The starting design is a nanobody that sits against a mostly helical face of a DUF86 domain-containing protein from Actinomyces, holding on chiefly through CDR2 and CDR3.

Target sequence: MTPTSRTPLELIDEALYHFEAAQAYAQRDITDPMTLDAISLRLAAGIEAFGALPPRLRDEAAQGEWHLLRGMRNRIAHGYLQVDPTIVSATVQRDVPALVATLRSLHQRLSSN

Starting nanobody: EVQLVESGGGLVQPGGSLTLSCAASGFTVSSYVMAWYRQAPGKKRELVAAIVRNGGTGYMDSVKGRFTISRDNAKNSVYLQMNSLRAEDTAVYYCARLHLFTIGDDSWGQGTLVTVSS

The two are predicted to dock like this:
């Protein structure tokens, strides 16, 4: 098995790609189960990339709350519709914009070095 | 006790500018994600701008390039500079302290009305 070594910038780009897709899907009918499933898959993929960041960058980007974000990822990863749709909706409308803001700031900082 | 007090709202003509202020007490603004939301009549409250703990900022698409969120840690305050105002920017604007990844833990100010009208 070949180990995957993604750079911090590559991981940030992956996380942003997925989180921004989740935001785009959230502009649709968020009460629609297919829309909620698509958002959930994008959140899980974004959090996976986010979680692979070096711990200090990851903890900064998560505003000190990585454990809560990881908990959400783990629930989604079980492949069941066990994620509360209210939590998914609130995550995209409140949490994801903040995650995107901090990831873009980190990307700019790391690219300038 | 956590308090957020907004000020700076008012009536302004299209193309005009306003600066909203949010004075915080009971916590340090740099230790939290701070945000401005707005709510127009008959619409859902929507995120306008956020400033995260590391200083990163984010904006809704319709205000990018026109609005700037900032904070002044010495004054424990958050600001929203609004330029090139349009009629669709008319709303009550709220300052918020966010607890990410949780439900119901956010703190809100009372709101300040911005009216953009000829």
């Amino acid at each position: 098995m070949t180990p995957t070594s993604r750079t911090p910038l590559e991981l940030i780009d992956e996380a942003l790609y997925h989180f921004e897709a989740a935001q785009a899907y959230a502009q649709r009918d968020i009460t629609d189960p297919m829309t909620l499933d698509a958002i959930s898959l994008r959140l899980a993929a974004g959090i996976e990339a986010f979680g692979a960041l070096p711990p200090r960058l990851r903890d900064e980007a998560a505003q000190g709350e990585w454990h809560l974000l990881r908990g959400m990822r783990n629930r989604i990863a079980h492949g069941y519709l066990q994620v509360d749709p209210t939590i998914v909706s609130a995550t995209v409308q409140r949490d994801v914009p903040a995650l995107v803001a901090t990831l873009r700031s980190l990307h700019q900082r790391l690219s300038s070095n | 006790e956590v308090q957020l007090v907004e000020s700076g709202g008012g009536l302004v003509q299209p193309g005009g500018s306003l600066t909203l202020s949010c004075a915080a007490s009971g916590f340090t603004v740099s230790s939290y994600v701070m945000a401005w939301y707005r709510q127009a009549p008959g619409k859902k409250r929507e995120l306008v701008a956020a400033i995260v703990r590391n200083g990163g900022t984010g904006y809704m698409d319709s205000v990018k390039g026109r609005f700037t969120i900032s904070r002044d840690n010495a004054k424990n305050s958050v600001y929203l500079q609004m330029n090139s105002l349009r009629a669709e920017d008319t709303a009550v604007y709220y300052c918020a302290r966010l607890h990410l990844f949780t439900i119901g833990d956010d703190s809100w100010g009372q709101g300040t009305l911005v009216t953009v009208s000829s």

All structures and binding effects described here are computed, with none measured. Residues are numbered sequentially along each chain, not by an antibody scheme.

In CDR2, the binder's V52 rests on the target's A98, A101 and T102, while R53 hydrogen-bonds to the target's Q63 and N54 to its E60 and T102. In CDR3, F101 lies among the target's E65, L68, L69, D95 and L99. The target's R94 is held by the backbones of the binder's H99 and T102 and by a salt bridge with its D106. Elsewhere, V33 in CDR1 touches the target's Q63, and framework residue L47 meets the target's P97.

The first design, R53L in CDR2, is predicted to bind much more weakly than the start. Arginine lies against the target's loop residue Q63, with hydrogen bonds involving the backbone of each partner. Leucine has no polar side chain to bond with the Q63 backbone, which may be why the variant cannot be placed reliably on the target.

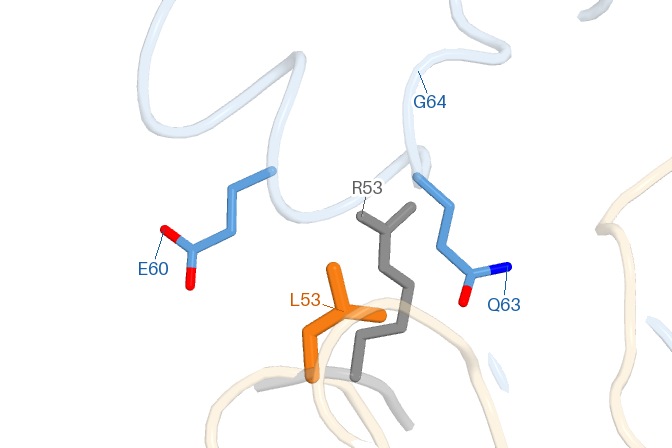
R53L beside the target's E60, Q63 and G64, with the old side chain in gray, the new one in orange and target residues in blue. Only one of the repeated predictions is pictured each time, with dashes for its possible hydrogen bonds; a bond that most other predictions lack is treated as absent in the text.

Next door, V52L also makes predicted binding much weaker. The binder's valine fits against a helical patch formed by the target's A98, A101 and T102. Leucine is just as nonpolar but reaches farther and branches differently, so it may crowd the helix, although the variant's structure is too uncertain to show this.

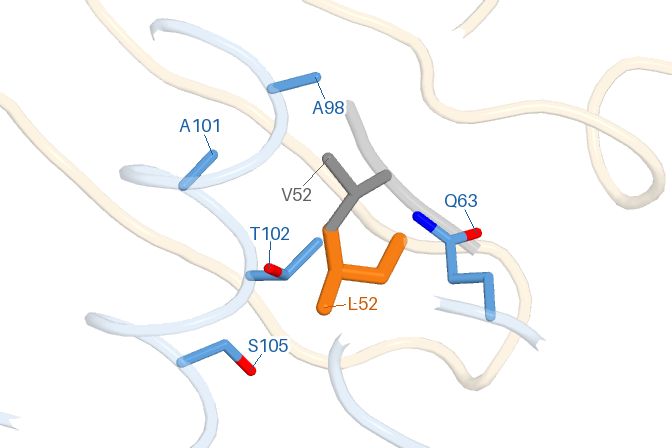
V52L with the target's Q63, A98, A101, T102 and S105.

With V52A, the nanobody is again predicted to bind far more weakly than the start, and it finds no dependable position on the target. Alanine lacks the branches that valine lays against the helix. It probably leaves a gap, which the target's short A98 and A101 could do little to fill.

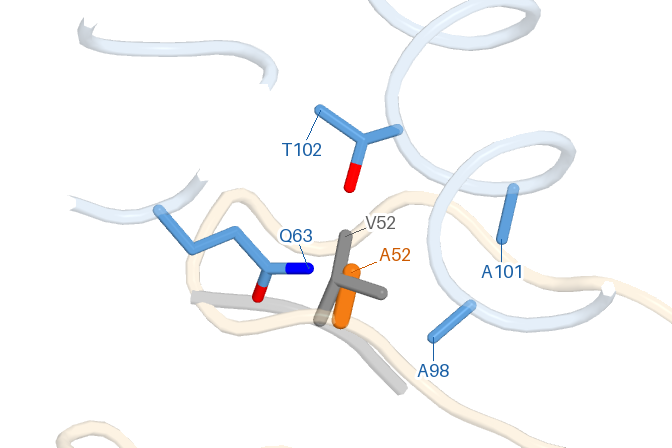
V52A facing the target's A98, A101 and T102, with Q63 also drawn.

N54H, further along CDR2, is expected to bind much more weakly as well. Asparagine's amide can both donate and accept hydrogen bonds, and here it links the target's E60 and T102. Histidine can do both too, but its bulkier ring may put the polar atoms in unsuitable places. Its own contacts remain unresolved.

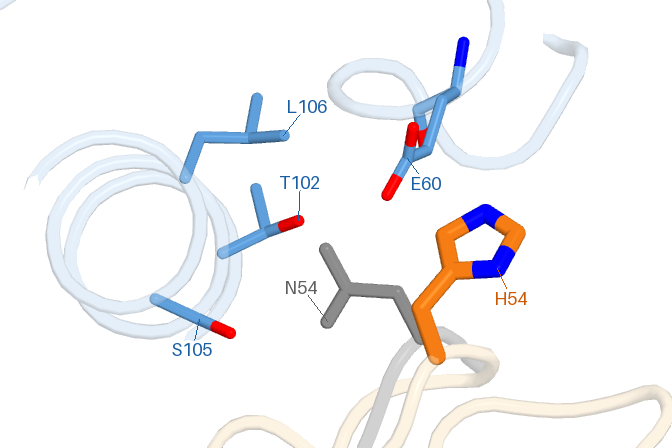
N54H laid onto the earlier design's pose, near the target's E60, T102, S105 and L106.

In CDR3, H99K is predicted to bind more tightly than the start. Histidine's only contact is a backbone hydrogen bond to the target's R94. Lysine keeps that bond and adds a salt bridge with the target's E65, so a positive charge on a long, flexible side chain plausibly explains the gain. This becomes the best design so far, and K99 is carried forward.

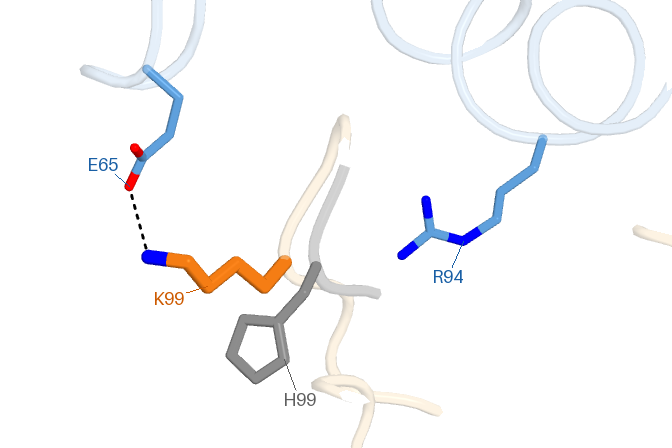
H99K with the target's E65 and R94.

Adding D106Q gives a design predicted to bind far more weakly than H99K alone. The binder's aspartate, in CDR3, lies against the target's R94 and forms a salt bridge with it. Glutamine is longer and neutral, and the variant has no clear binding geometry. The negative charge may help hold R94 where the CDR3 backbone can bond to it.

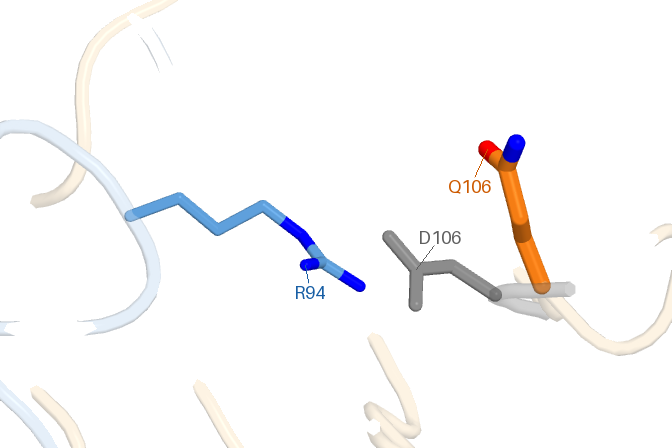
D106Q superimposed on the earlier design's pose, beside the target's R94.

K99Y causes a large drop in predicted binding from the best design so far. Tyrosine cannot reproduce lysine's salt bridge with the target's E65, and its ring might also disturb the backbone bond to the target's R94. The modelled complex is too unreliable to separate these possibilities.

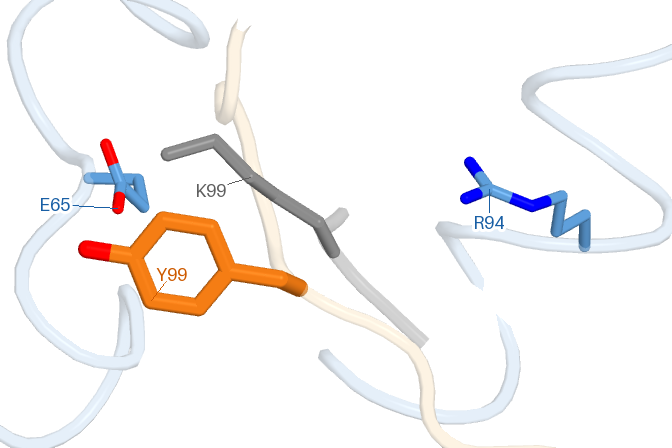
K99Y overlaid on the earlier design's pose, with the target's E65 and R94.

Removing that side chain with K99G is likewise predicted to make binding much weaker, and the nanobody's placement becomes doubtful. Like tyrosine, glycine offers no charge to the target's E65. It may also loosen the stretch of backbone that bonds to the target's R94. Lysine stays.

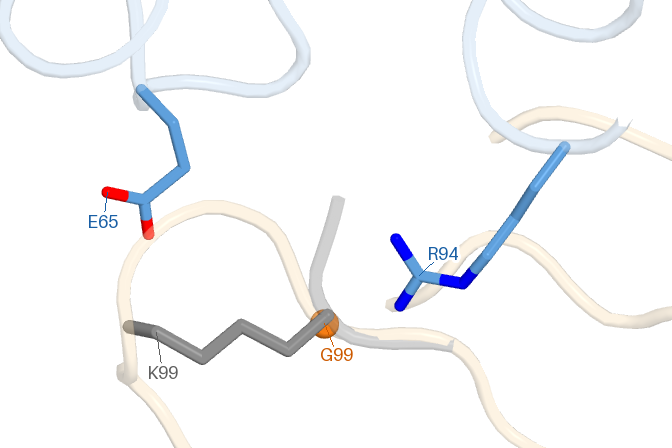
K99G set on the earlier design's pose, with the target's E65 and R94.

Back in CDR2, V52T is predicted to bind much more weakly than the best design so far. Threonine has nearly the shape of valine, with a hydroxyl in place of a methyl. No trustworthy contacts emerge for it, but burying a polar group against the target's A98 and A101 would probably be costly.

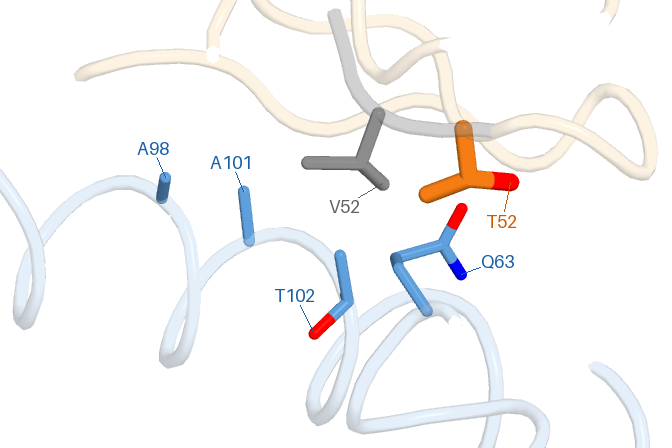
V52T alongside the target's Q63, A98, A101 and T102.

The V52Q design is also expected to bind far more weakly. Glutamine brings both extra length and a polar amide to the place where valine meets the target's A98, A101 and T102. Either could be unsuitable, and the uncertain structure does not say which matters more.

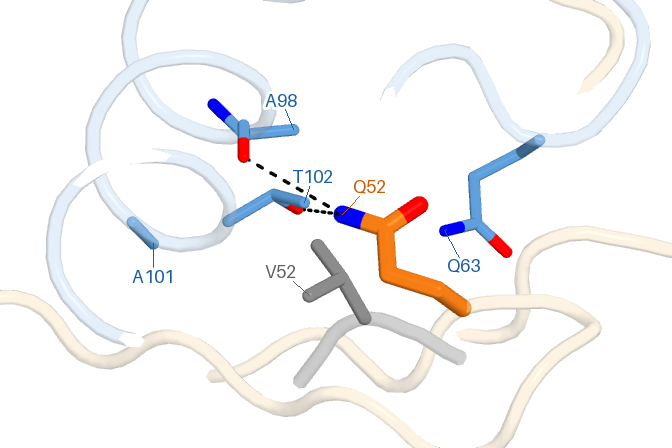
V52Q and the nearby target residues Q63, A98, A101 and T102.

Predicted binding falls sharply with N54D. In the best design so far, the binder's N54 touches the target's E60 and hydrogen-bonds to it. Aspartate is about the same size but replaces the donor group with a negative charge. Repulsion from E60 is a likely cause, though the new contacts cannot be established.

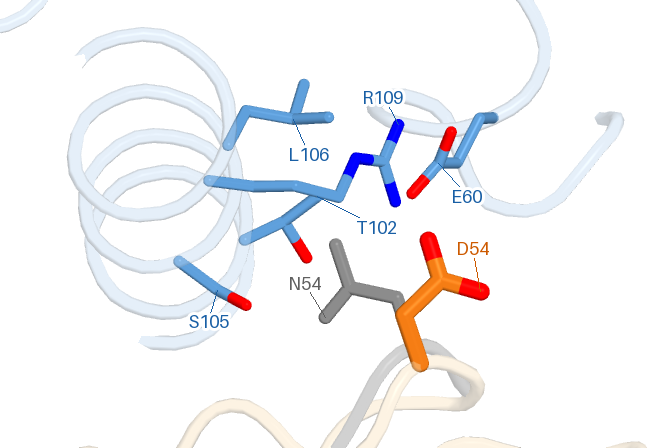
N54D laid onto the earlier design's pose, among the target's E60, T102, S105, L106 and R109.

N54H, now in the presence of K99, is predicted to bind much more weakly than H99K alone. The amide that bonds to the target's E60 again gives way to a ring, and again no convincing complex results. The lysine in CDR3 apparently cannot make up for this change in CDR2.

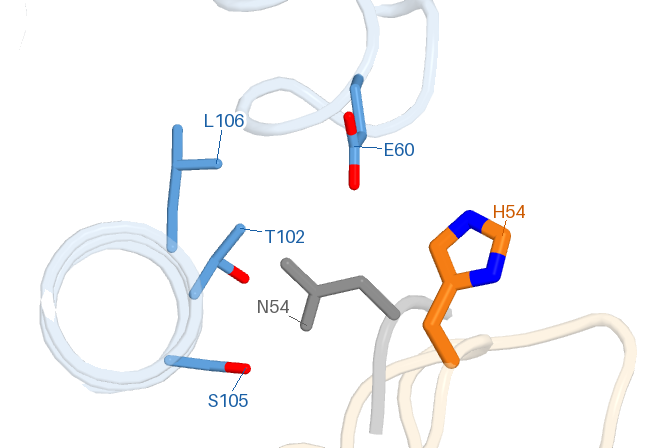
N54H with the target's E60, T102, S105 and L106.

Shortening the residue with N54A also leaves predicted binding far weaker. Alanine should fit wherever asparagine does, but its side chain cannot hydrogen-bond to the target's E60. Although its placement is unclear, the result suggests that this position needs a polar interaction as well as a modest size.

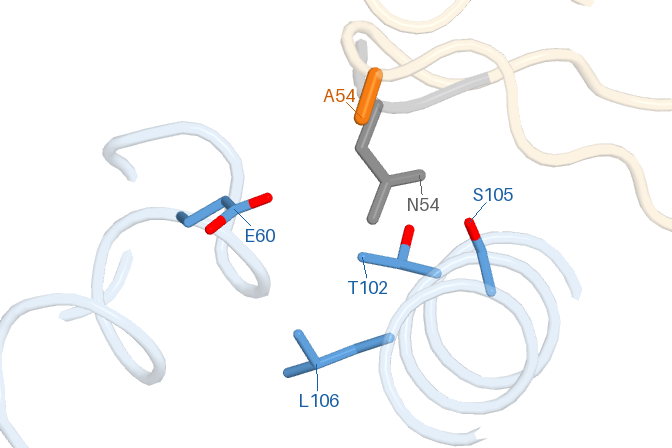
N54A near the target's E60, T102, S105 and L106.

The design carrying N54W is computed to bind much more weakly than the best design so far. Tryptophan has a hydrogen-bond donor, but on a large, rigid ring that is unlikely to meet the target's E60 as asparagine does. As with the other replacements here, no well-defined interface emerges.

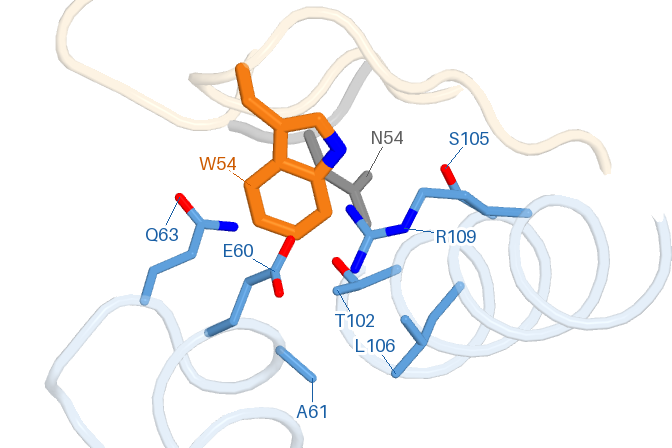
N54W among the target's E60, A61, Q63, T102, S105, L106 and R109.

V52I is predicted to bind far more weakly too. Isoleucine keeps valine's branching and nonpolar character and adds only one carbon, yet the fit against the target's A98, A101 and T102 can no longer be modelled reliably. Together with the other substitutions here, this points to a space closely matched to valine.

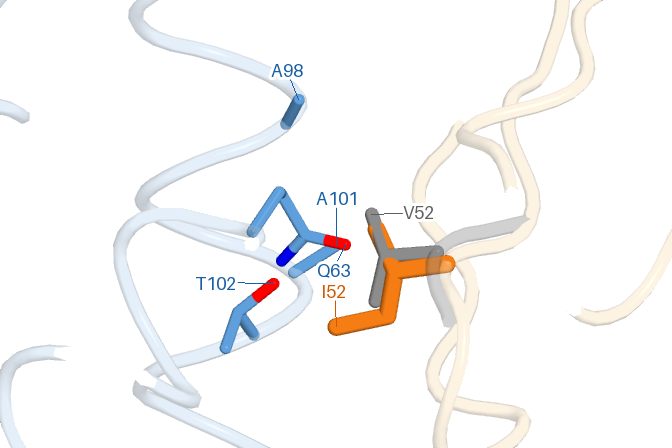
V52I overlaid on the earlier design's pose, with the target's Q63, A98, A101 and T102.

In CDR3, L100Y yields much weaker predicted binding than the best design so far. The binder's leucine leans on the target's A98, which V52 also touches. A broad ring tipped with a hydroxyl may not fit this shared patch, but there are no dependable tyrosine contacts to confirm that.

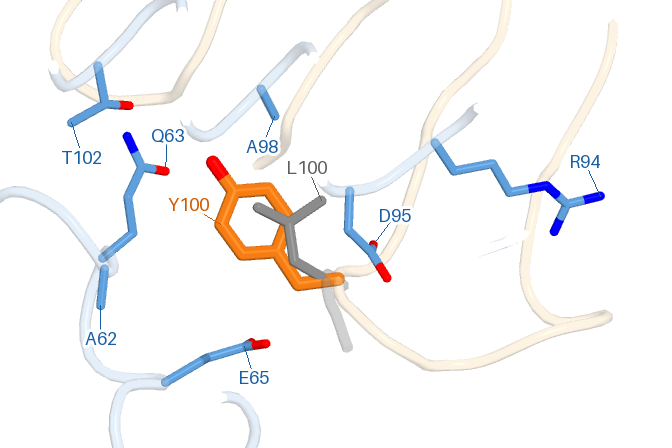
L100Y with the target's A62, Q63, E65, R94, D95, A98 and T102.

G58N, in CDR2, is predicted to bind more tightly than the best design so far. Glycine only grazes the target's A101, whereas asparagine settles against the target's P97 and hydrogen-bonds to its backbone. The binder's N54 also gains close contact with the target's T102 and a hydrogen bond to that residue's backbone. The benefit may therefore come both from the new side chain and from a closer seating of CDR2. N58 is kept.

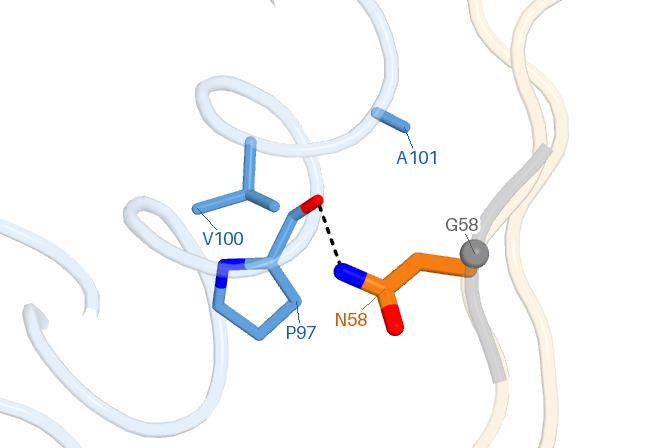
G58N beside the target's P97, V100 and A101.

The best design overall is H99K + G58N, which is predicted to bind much more tightly than the start. Its interface is modelled with moderate confidence.

Final nanobody: EVQLVESGGGLVQPGGSLTLSCAASGFTVSSYVMAWYRQAPGKKRELVAAIVRNGGTNYMDSVKGRFTISRDNAKNSVYLQMNSLRAEDTAVYYCARLKLFTIGDDSWGQGTLVTVSS

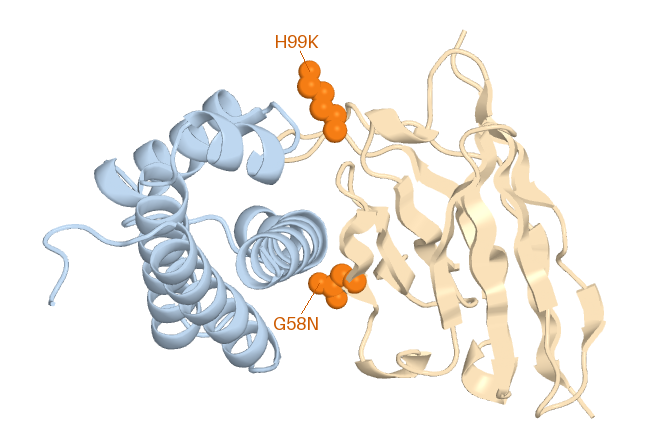
The whole final complex, with the target in pale blue, the binder in pale orange and the side chains changed by H99K + G58N as orange spheres.

For this target, the predictions favor a closely fitted CDR2 with compact side chains facing the helix. The binder's position 52 suits valine against the target's A98, A101 and T102, and the smaller, larger and more polar replacements tried all fare much worse. Position 54 suits asparagine, whose neutral amide bonds to the target's E60, T102 and S105 in the final model. Arginine is preferred to leucine at position 53, beside the target's Q63, and asparagine to glycine at position 58, where it reaches the backbone of the target's P97.

In CDR3, the predictions favor keeping the target's R94 held by a negative charge at position 106 and by the backbones of the binder's K99 and T102. Lysine is the best residue tried at position 99, although its salt bridge with the target's E65 is absent from the final model, so that explanation remains tentative. Leucine suits position 100, against the target's A98. The binder's F101 ends up nestled among the target's L68, L69, M72 and L99 and looks like a hydrophobic anchor, though no substitution tests it.

The changes to avoid, on these predictions, are an acid, a ring or alanine at the binder's position 54, tyrosine at 99 or 100, glycine at 99, and loss of the charge at 106. Even substitutions as conservative as V52I and V52T are expected to weaken binding greatly.